# Designing a minibinder against a DUF234 domain

The target was a DUF234 domain-containing protein from Actinomycetes.

Target sequence: MAGYLERKATDIAHPINVLEDAGLLHRDADAFRDNRPTYRIAEPLIGFYHAIMRPVWDQLERPGSARRVWQASQRRFVSNVLGPHFEQVCRDWALHHADPELLSGLPARVGHGIVHDARARTGHEVDVAVIGVADGSKAPLLAIGEAKWNDTMGMAHIERLRHIRSLIAEAGRYDTTDTRLICFSGTGFNDKAYAAADADPDVRLIDLATLYGRG

Starting binder: SKDEEIEEMLEVMELAAKDYKPKQVKFIYHSFSYAAERMDLTPEQRKYALKGLERIYEKYSKRN

All structures and outcomes here were computed, with none measured in an assay.

## The contacts along both binder helices

Step 1 was E8F+D19M+F32Y, in summary a large predicted setback, so the parent (the best design so far) remained the starting binder. Its Glu8 had hydrogen-bonded to target Tyr49 and paired with Arg54, Asp19 had hydrogen-bonded to target Trp70 and Gln74, and Phe32 had rested on target Leu45 and Phe77. The variant had no reliable placement, leaving lost polar contacts and a hydroxyl on a greasy surface as possible causes.

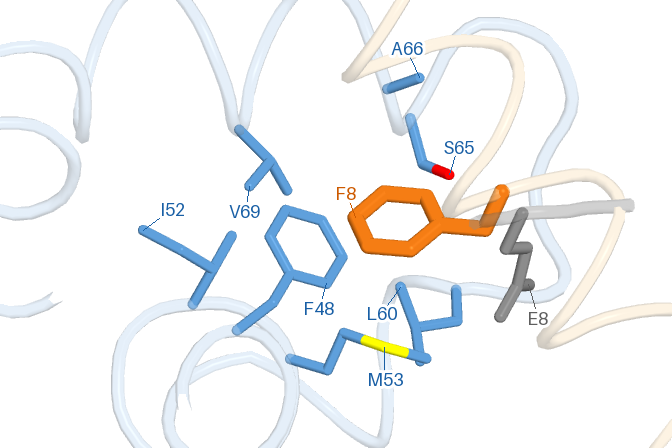
E8F near target Phe48, Met53 and Leu60, with the old side chain gray, the new one orange and target residues blue. Only one of the repeated predictions is pictured each time, with dashes for its possible hydrogen bonds; the description keeps to bonds found in a majority of the models.

Against the parent, step 2, E8N+K26E, was predicted to give a much poorer binder and was dropped. Asparagine removed the charge that paired with target Arg54, while glutamate reversed the charge of binder Lys26, which had leaned on target Tyr212. No trustworthy pose emerged to separate the effects.

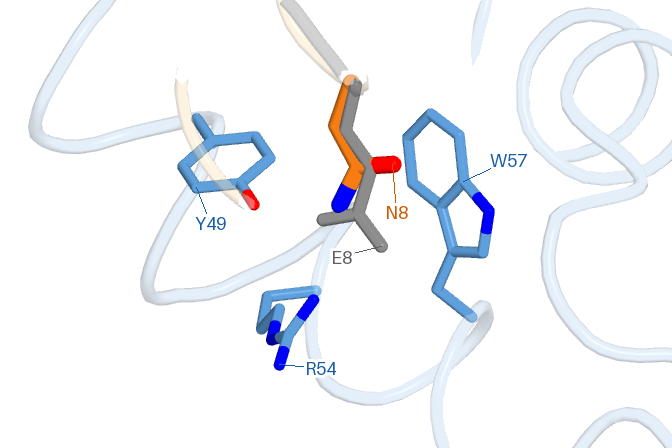
E8N overlaid on the parent's pose, with target Tyr49, Arg54 and Trp57.

Step 3, Q24N+F27L+F32V, appeared to impair modelled binding severely and was discarded. Binder Phe27 had nestled among target Leu82, His85, Phe86, Trp149 and Tyr212, and binder Gln24 had reached the backbone of target Gly186. All three replacements were smaller and may have fallen short, though the complex was too uncertain to show it.

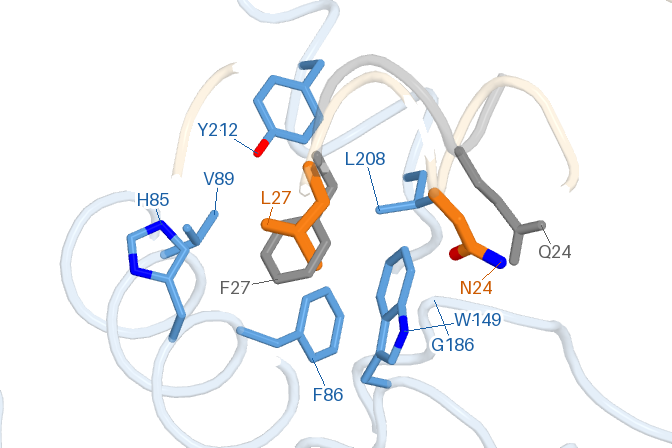
F27L and Q24N overlaid on the parent's pose, with target Phe86, Trp149, Gly186 and Tyr212.

In step 4, the verdict on E5Y+E11D+K23H was a large predicted setback, and the parent stayed. Binder Tyr5 added target Met53 to its Tyr49 contact, Asp11 still met target Ala66, and position 23 still only grazed target Leu208. However, the binder shifted, losing the hydrogen bond from its Glu8 to target Tyr49 and the packing of its Val12 on target Trp57. A local gain had come with losses elsewhere.

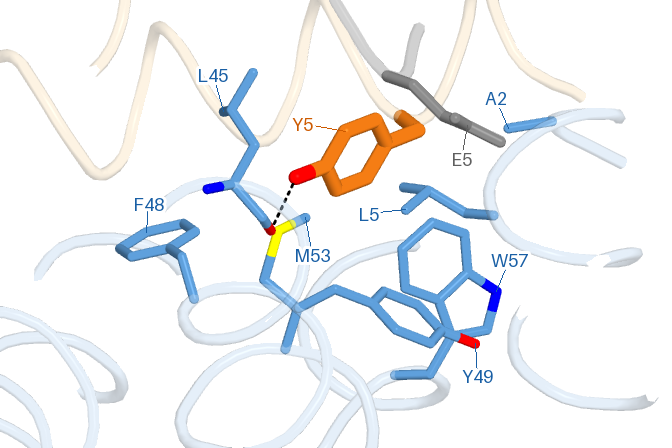
E5Y with target Tyr49, Met53 and Trp57.

Step 5, L15Q+F27W, was expected to bind far more weakly than the parent and was rejected. Binder Leu15 had covered target Ala66, Arg67 and Trp70, a surface that polar glutamine may suit poorly. Tryptophan could also have crowded the Phe27 site, but no dependable pose was available to check.

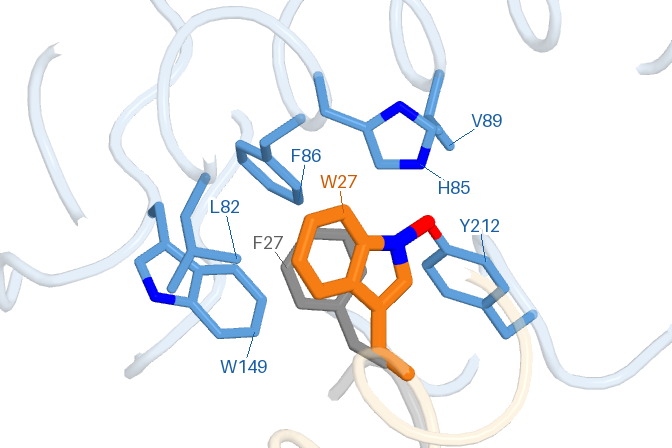
F27W with target Leu82, His85, Phe86, Trp149 and Tyr212.

Y20Q+A35G, step 6, seemed to damage predicted binding badly and was not kept. Binder Tyr20, in the connecting loop, had touched target Leu82 and hydrogen-bonded to Trp149, while binder Ala35 had sat against target Leu45 and Ile46. The variant could not be placed confidently. Losing the ring may have mattered, as may putting flexible glycine into a helix.

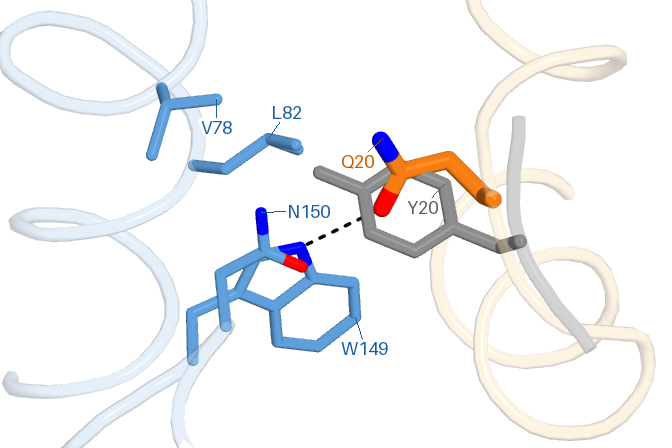
Y20Q with target Leu82, Trp149 and Asn150.

Step 7, A16Y+I28Y, came out as a large computed setback and was abandoned. Binder Ala16 had lain against target Trp70, and binder Ile28 against target Leu82. No credible arrangement was found, perhaps because these close contacts left little room for tyrosine rings.

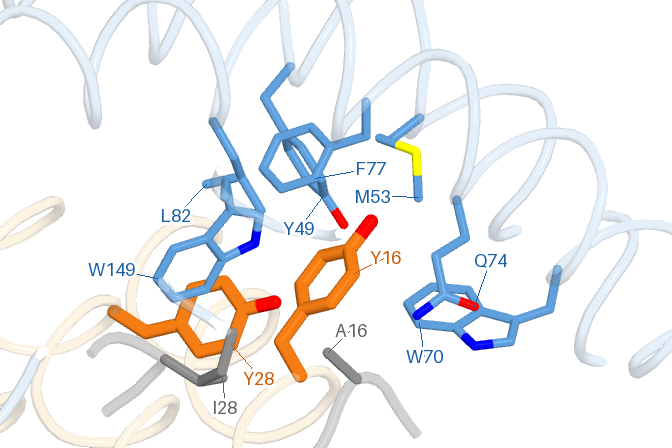
I28Y and A16Y with target Trp70, Phe77, Leu82 and Trp149.

Relative to the parent, step 8, M9W+E11N, was predicted to bind more weakly and was set aside. Binder Met9 had only brushed target Leu45, whereas Trp9 packed on Leu45, Ile46 and Tyr49. Binder position 11 traded target Ala66 for Trp57, and binder Val12 lost target Trp70. That loss may have outweighed the new packing.

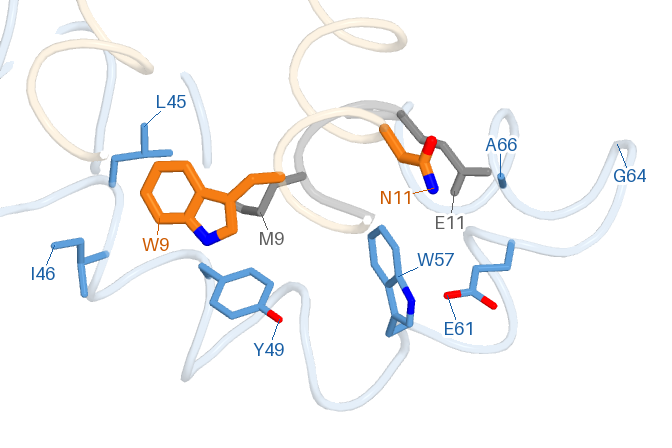
M9W and E11N with target Leu45, Ile46, Tyr49, Trp57 and Ala66.

Step 9, V12F+D19Q+F27W, appeared to weaken computed binding sharply and was dropped. Binder Val12 had fitted among target Met53, Trp57 and Trp70, where phenylalanine may have been too bulky. The variant also enlarged position 27 and neutralized position 19, and its pose was too doubtful to assign blame.

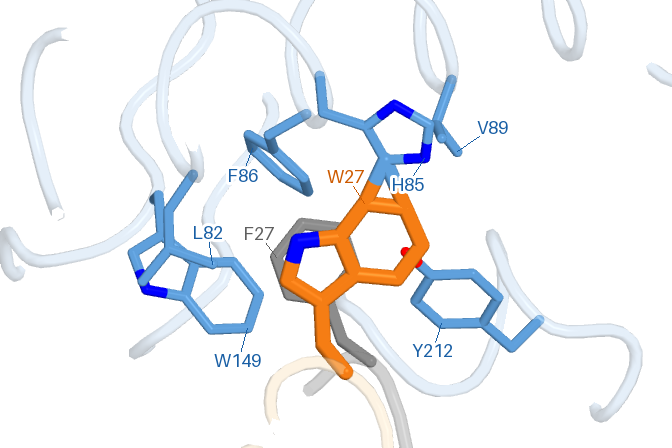
F27W with target Leu82, Phe86, Val89 and Trp149.

For step 10, E8D+E11P+Y34K, the summary was a large predicted setback, leaving the parent unchanged. The shorter binder Asp8 lost target Tyr49, Arg54 and Trp57, Pro11 hardly reached target Ala66, and Lys34 gave up the tyrosine's contact with target His85. The binder moved, gaining some packing through its Glu5 and Met9 but losing contacts at Val12, Tyr20 and Lys26. Proline may also have distorted the first helix.

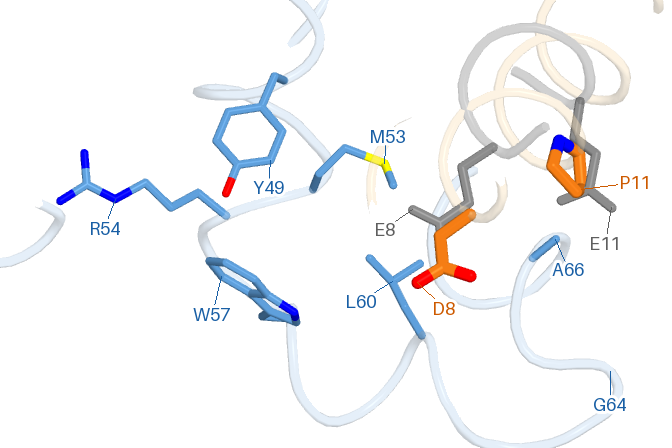
E8D and E11P with target Tyr49, Arg54, Trp57 and Ala66.

Compared with the parent, step 11, E8M+Y20G+F32I, was modelled as a far poorer binder and was discarded. It removed the binder's acid facing target Arg54, along with the rings facing target Trp149 and Phe77. With no convincing pose, these losses could not be disentangled.

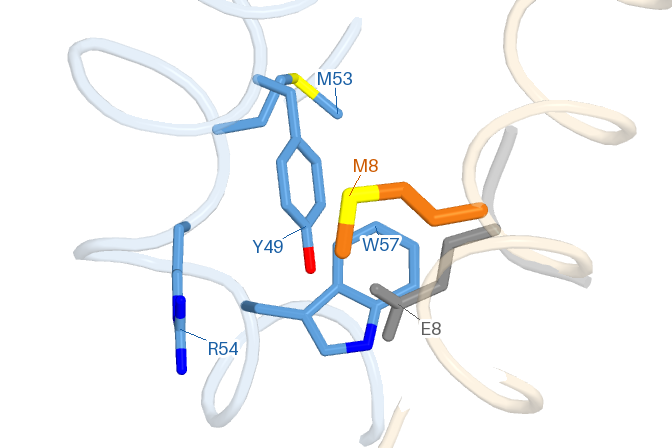
E8M with target Tyr49, Met53, Arg54 and Trp57.

Step 12, K26W+I28N, looked very harmful to predicted binding and was rejected. A large ring replaced the binder lysine beside target Tyr212, and a polar amide replaced the isoleucine on target Leu82. Asparagine plausibly suited that hydrophobic spot poorly, although the variant's position remained unresolved.

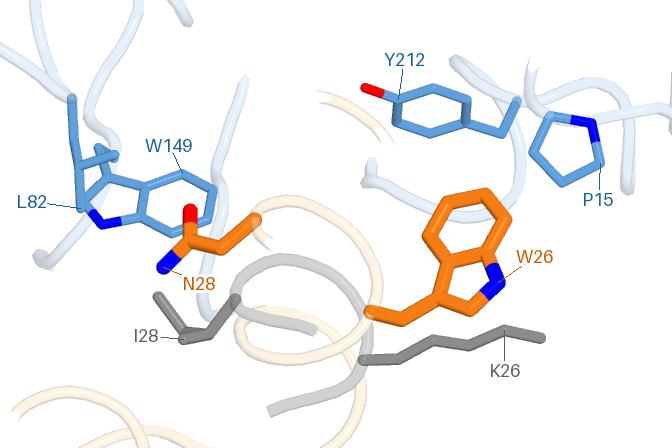
K26W and I28N with target Leu82, Trp149 and Tyr212.

Step 13, D19L+F27W+Y34D, amounted to a large predicted setback without a reliable pose, and the parent stood. Leucine could not make binder Asp19's hydrogen bonds, and aspartate removed the ring lying on target His85. F27W had now appeared in three unfavorable variants, but never alone, so it was only a suspect.

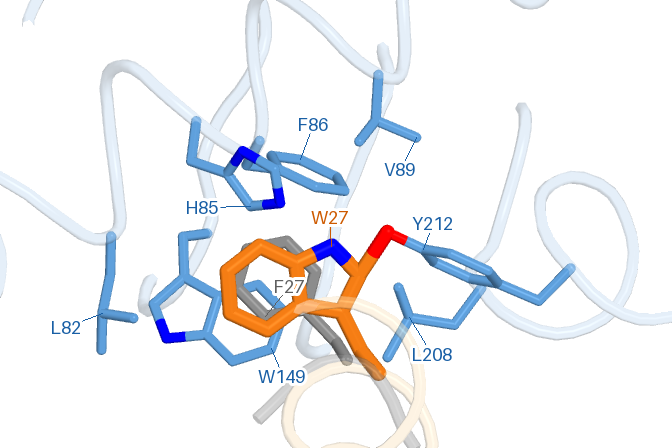
F27W with target His85, Phe86, Leu208 and Tyr212.

## The first helix and target Trp57

Against the parent, step 14, E4R+E8R+L15Y, was predicted to give a better binder, and it became the new parent. Both binder glutamates had paired with target Arg54. Arg4 instead formed a salt bridge with target Glu61, Arg8 hydrogen-bonded to the backbone of target Leu60 and Glu61, and both packed on Trp57. Binder Tyr15 kept the leucine's partners.

The pose shifted, bringing binder Glu5 onto target Trp57 and Met9 onto target Phe48 and Met53, while binder Glu11 and Val12 shed some contacts. The Arg54 salt bridges had thus been replaceable. Step 10 had gained the same Glu5 and Met9 packing, so the new polar anchoring may have been the difference, though no substitution was isolated.

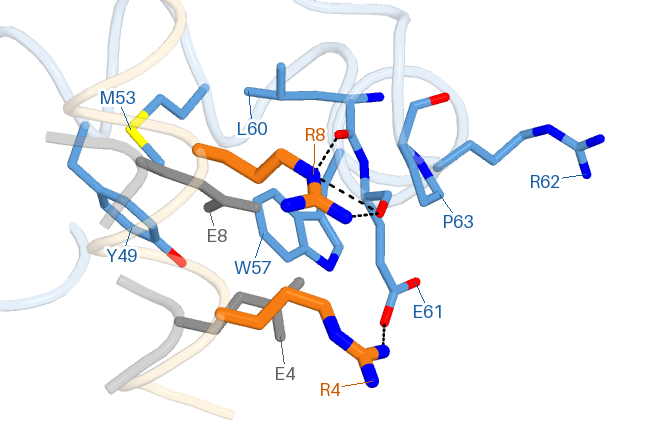
E8R and E4R with target Trp57, Leu60, Glu61 and Arg62.

## The loop and second helix near target Trp149

Step 15, R4K+Q24A+I28V, appeared to impair predicted binding greatly and was not kept. Binder Lys4 retained the salt bridge to target Glu61. In the parent, binder Gln24 had hydrogen-bonded to target Asn150 and Ile28 had packed on target Leu82, with both touching Trp149. Neither smaller replacement held a steady contact, and binder Tyr20 slipped from target Trp149 to Leu82. Uncovering Trp149 was a likely cost.

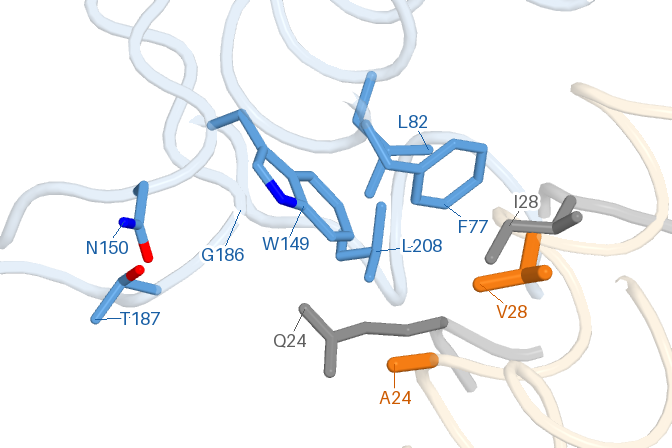
Q24A and I28V with target Leu82, Trp149, Asn150 and Gly186.

The result of step 16, Y20W+F32N, was a large computed setback, so the parent remained. Binder Trp20 kept target Trp70 and Phe77 but exchanged Trp149 for Leu82. Binder Phe32 had covered target Pro44, Leu45, Phe48 and Phe77, whereas Asn32 merely skimmed the first two, probably being too small and polar for that patch. Hydrogen bonds from binder Asp19 to target Gln74 and binder Gln24 to target Asn150 also disappeared.

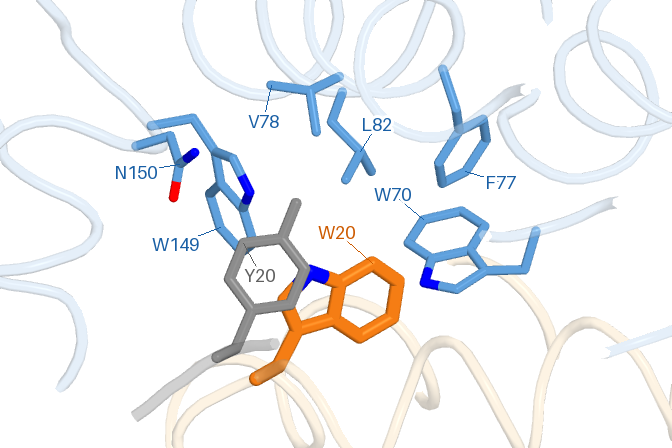
Y20W with target Trp70, Phe77, Leu82 and Trp149.

## Around target Leu60 and Glu61

Step 17, R8A+V12I, was expected to bind better than the parent and was carried forward. Binder Ile12 kept the valine's contacts with target Phe48, Leu60, Ala66 and Trp70, and its extra carbon brought in Met53. Binder Ala8 touched only target Trp57, but binder Arg4 took over the backbone hydrogen bonds to target Leu60 and Glu61, gaining Pro63 and losing its salt bridge. One arginine apparently sufficed, although either substitution could have supplied the gain.

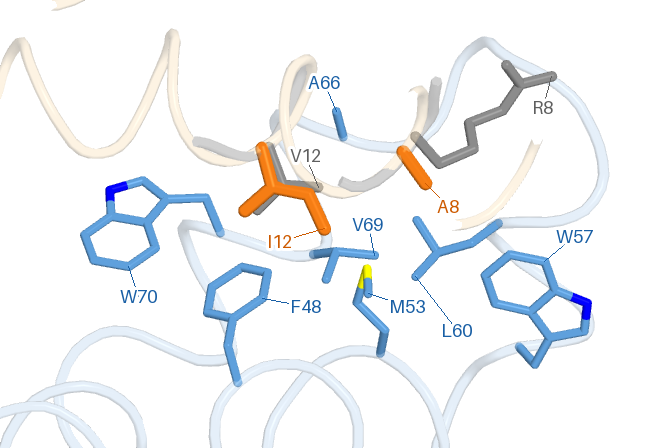
V12I and R8A with target Phe48, Met53, Trp57, Leu60 and Trp70.

Step 18, R4W+Y20M+R38P, seemed to reduce modelled binding drastically and was dropped. Binder Trp4 still packed on target Trp57 but lacked the arginine's backbone hydrogen bonds. Binder Met20 lost target Trp70 and Trp149 and scarcely met Phe77. Binder Pro38 touched target Leu24 and Ile46 in place of a salt bridge to Glu43. Packing at binder positions 5, 8 and 12 also thinned, suggesting that the new hydrophobic contacts could not replace the lost anchors.

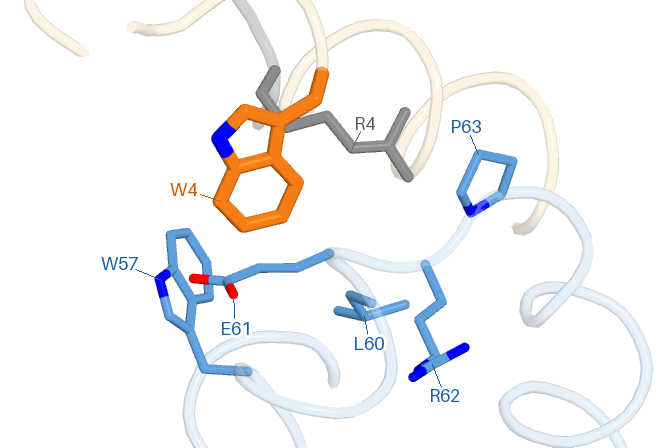
R4W with target Trp57, Leu60, Glu61, Arg62 and Pro63.

## The whole interface

The best design came from step 17 and differed from the start by E4R+E8A+V12I+L15Y. It had a confidently modelled interface and was predicted to bind far better than the starting binder.

Final binder: SKDREIEAMLEIMEYAAKDYKPKQVKFIYHSFSYAAERMDLTPEQRKYALKGLERIYEKYSKRN

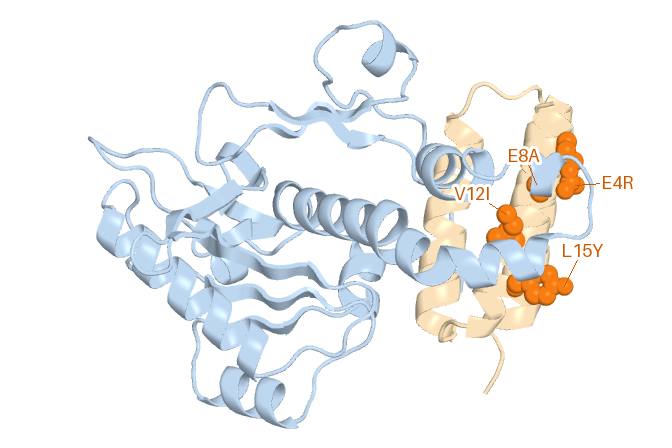
The final complex, with the target pale blue, the binder pale orange and the side chains that differ from the start as orange spheres.

Every step combined substitutions, so preferences at single positions remained inferences. On the binder's first helix, the predictions favored arginine at 4 to hydrogen-bond with the target backbone from Leu60 to Arg62, which allowed a small alanine at 8. They favored medium-sized hydrophobic residues at 9 and 12 against target Phe48 and Met53. Tyr15, a small Ala16 and a hydrogen-bonding Asp19 surrounded target Trp70.

Further along the binder, they favored keeping Tyr20, Gln24 and Ile28 around target Trp149, Phe27 among target His85, Phe86 and Tyr212, Phe32 on the target's Leu45 and Phe77 patch, and Arg38 opposite target Glu43. They disfavored combinations that shrank these side chains or made the hydrophobic ones polar, placed bulkier rings at 12, 16, 27 or 28, or put proline or glycine into a helix.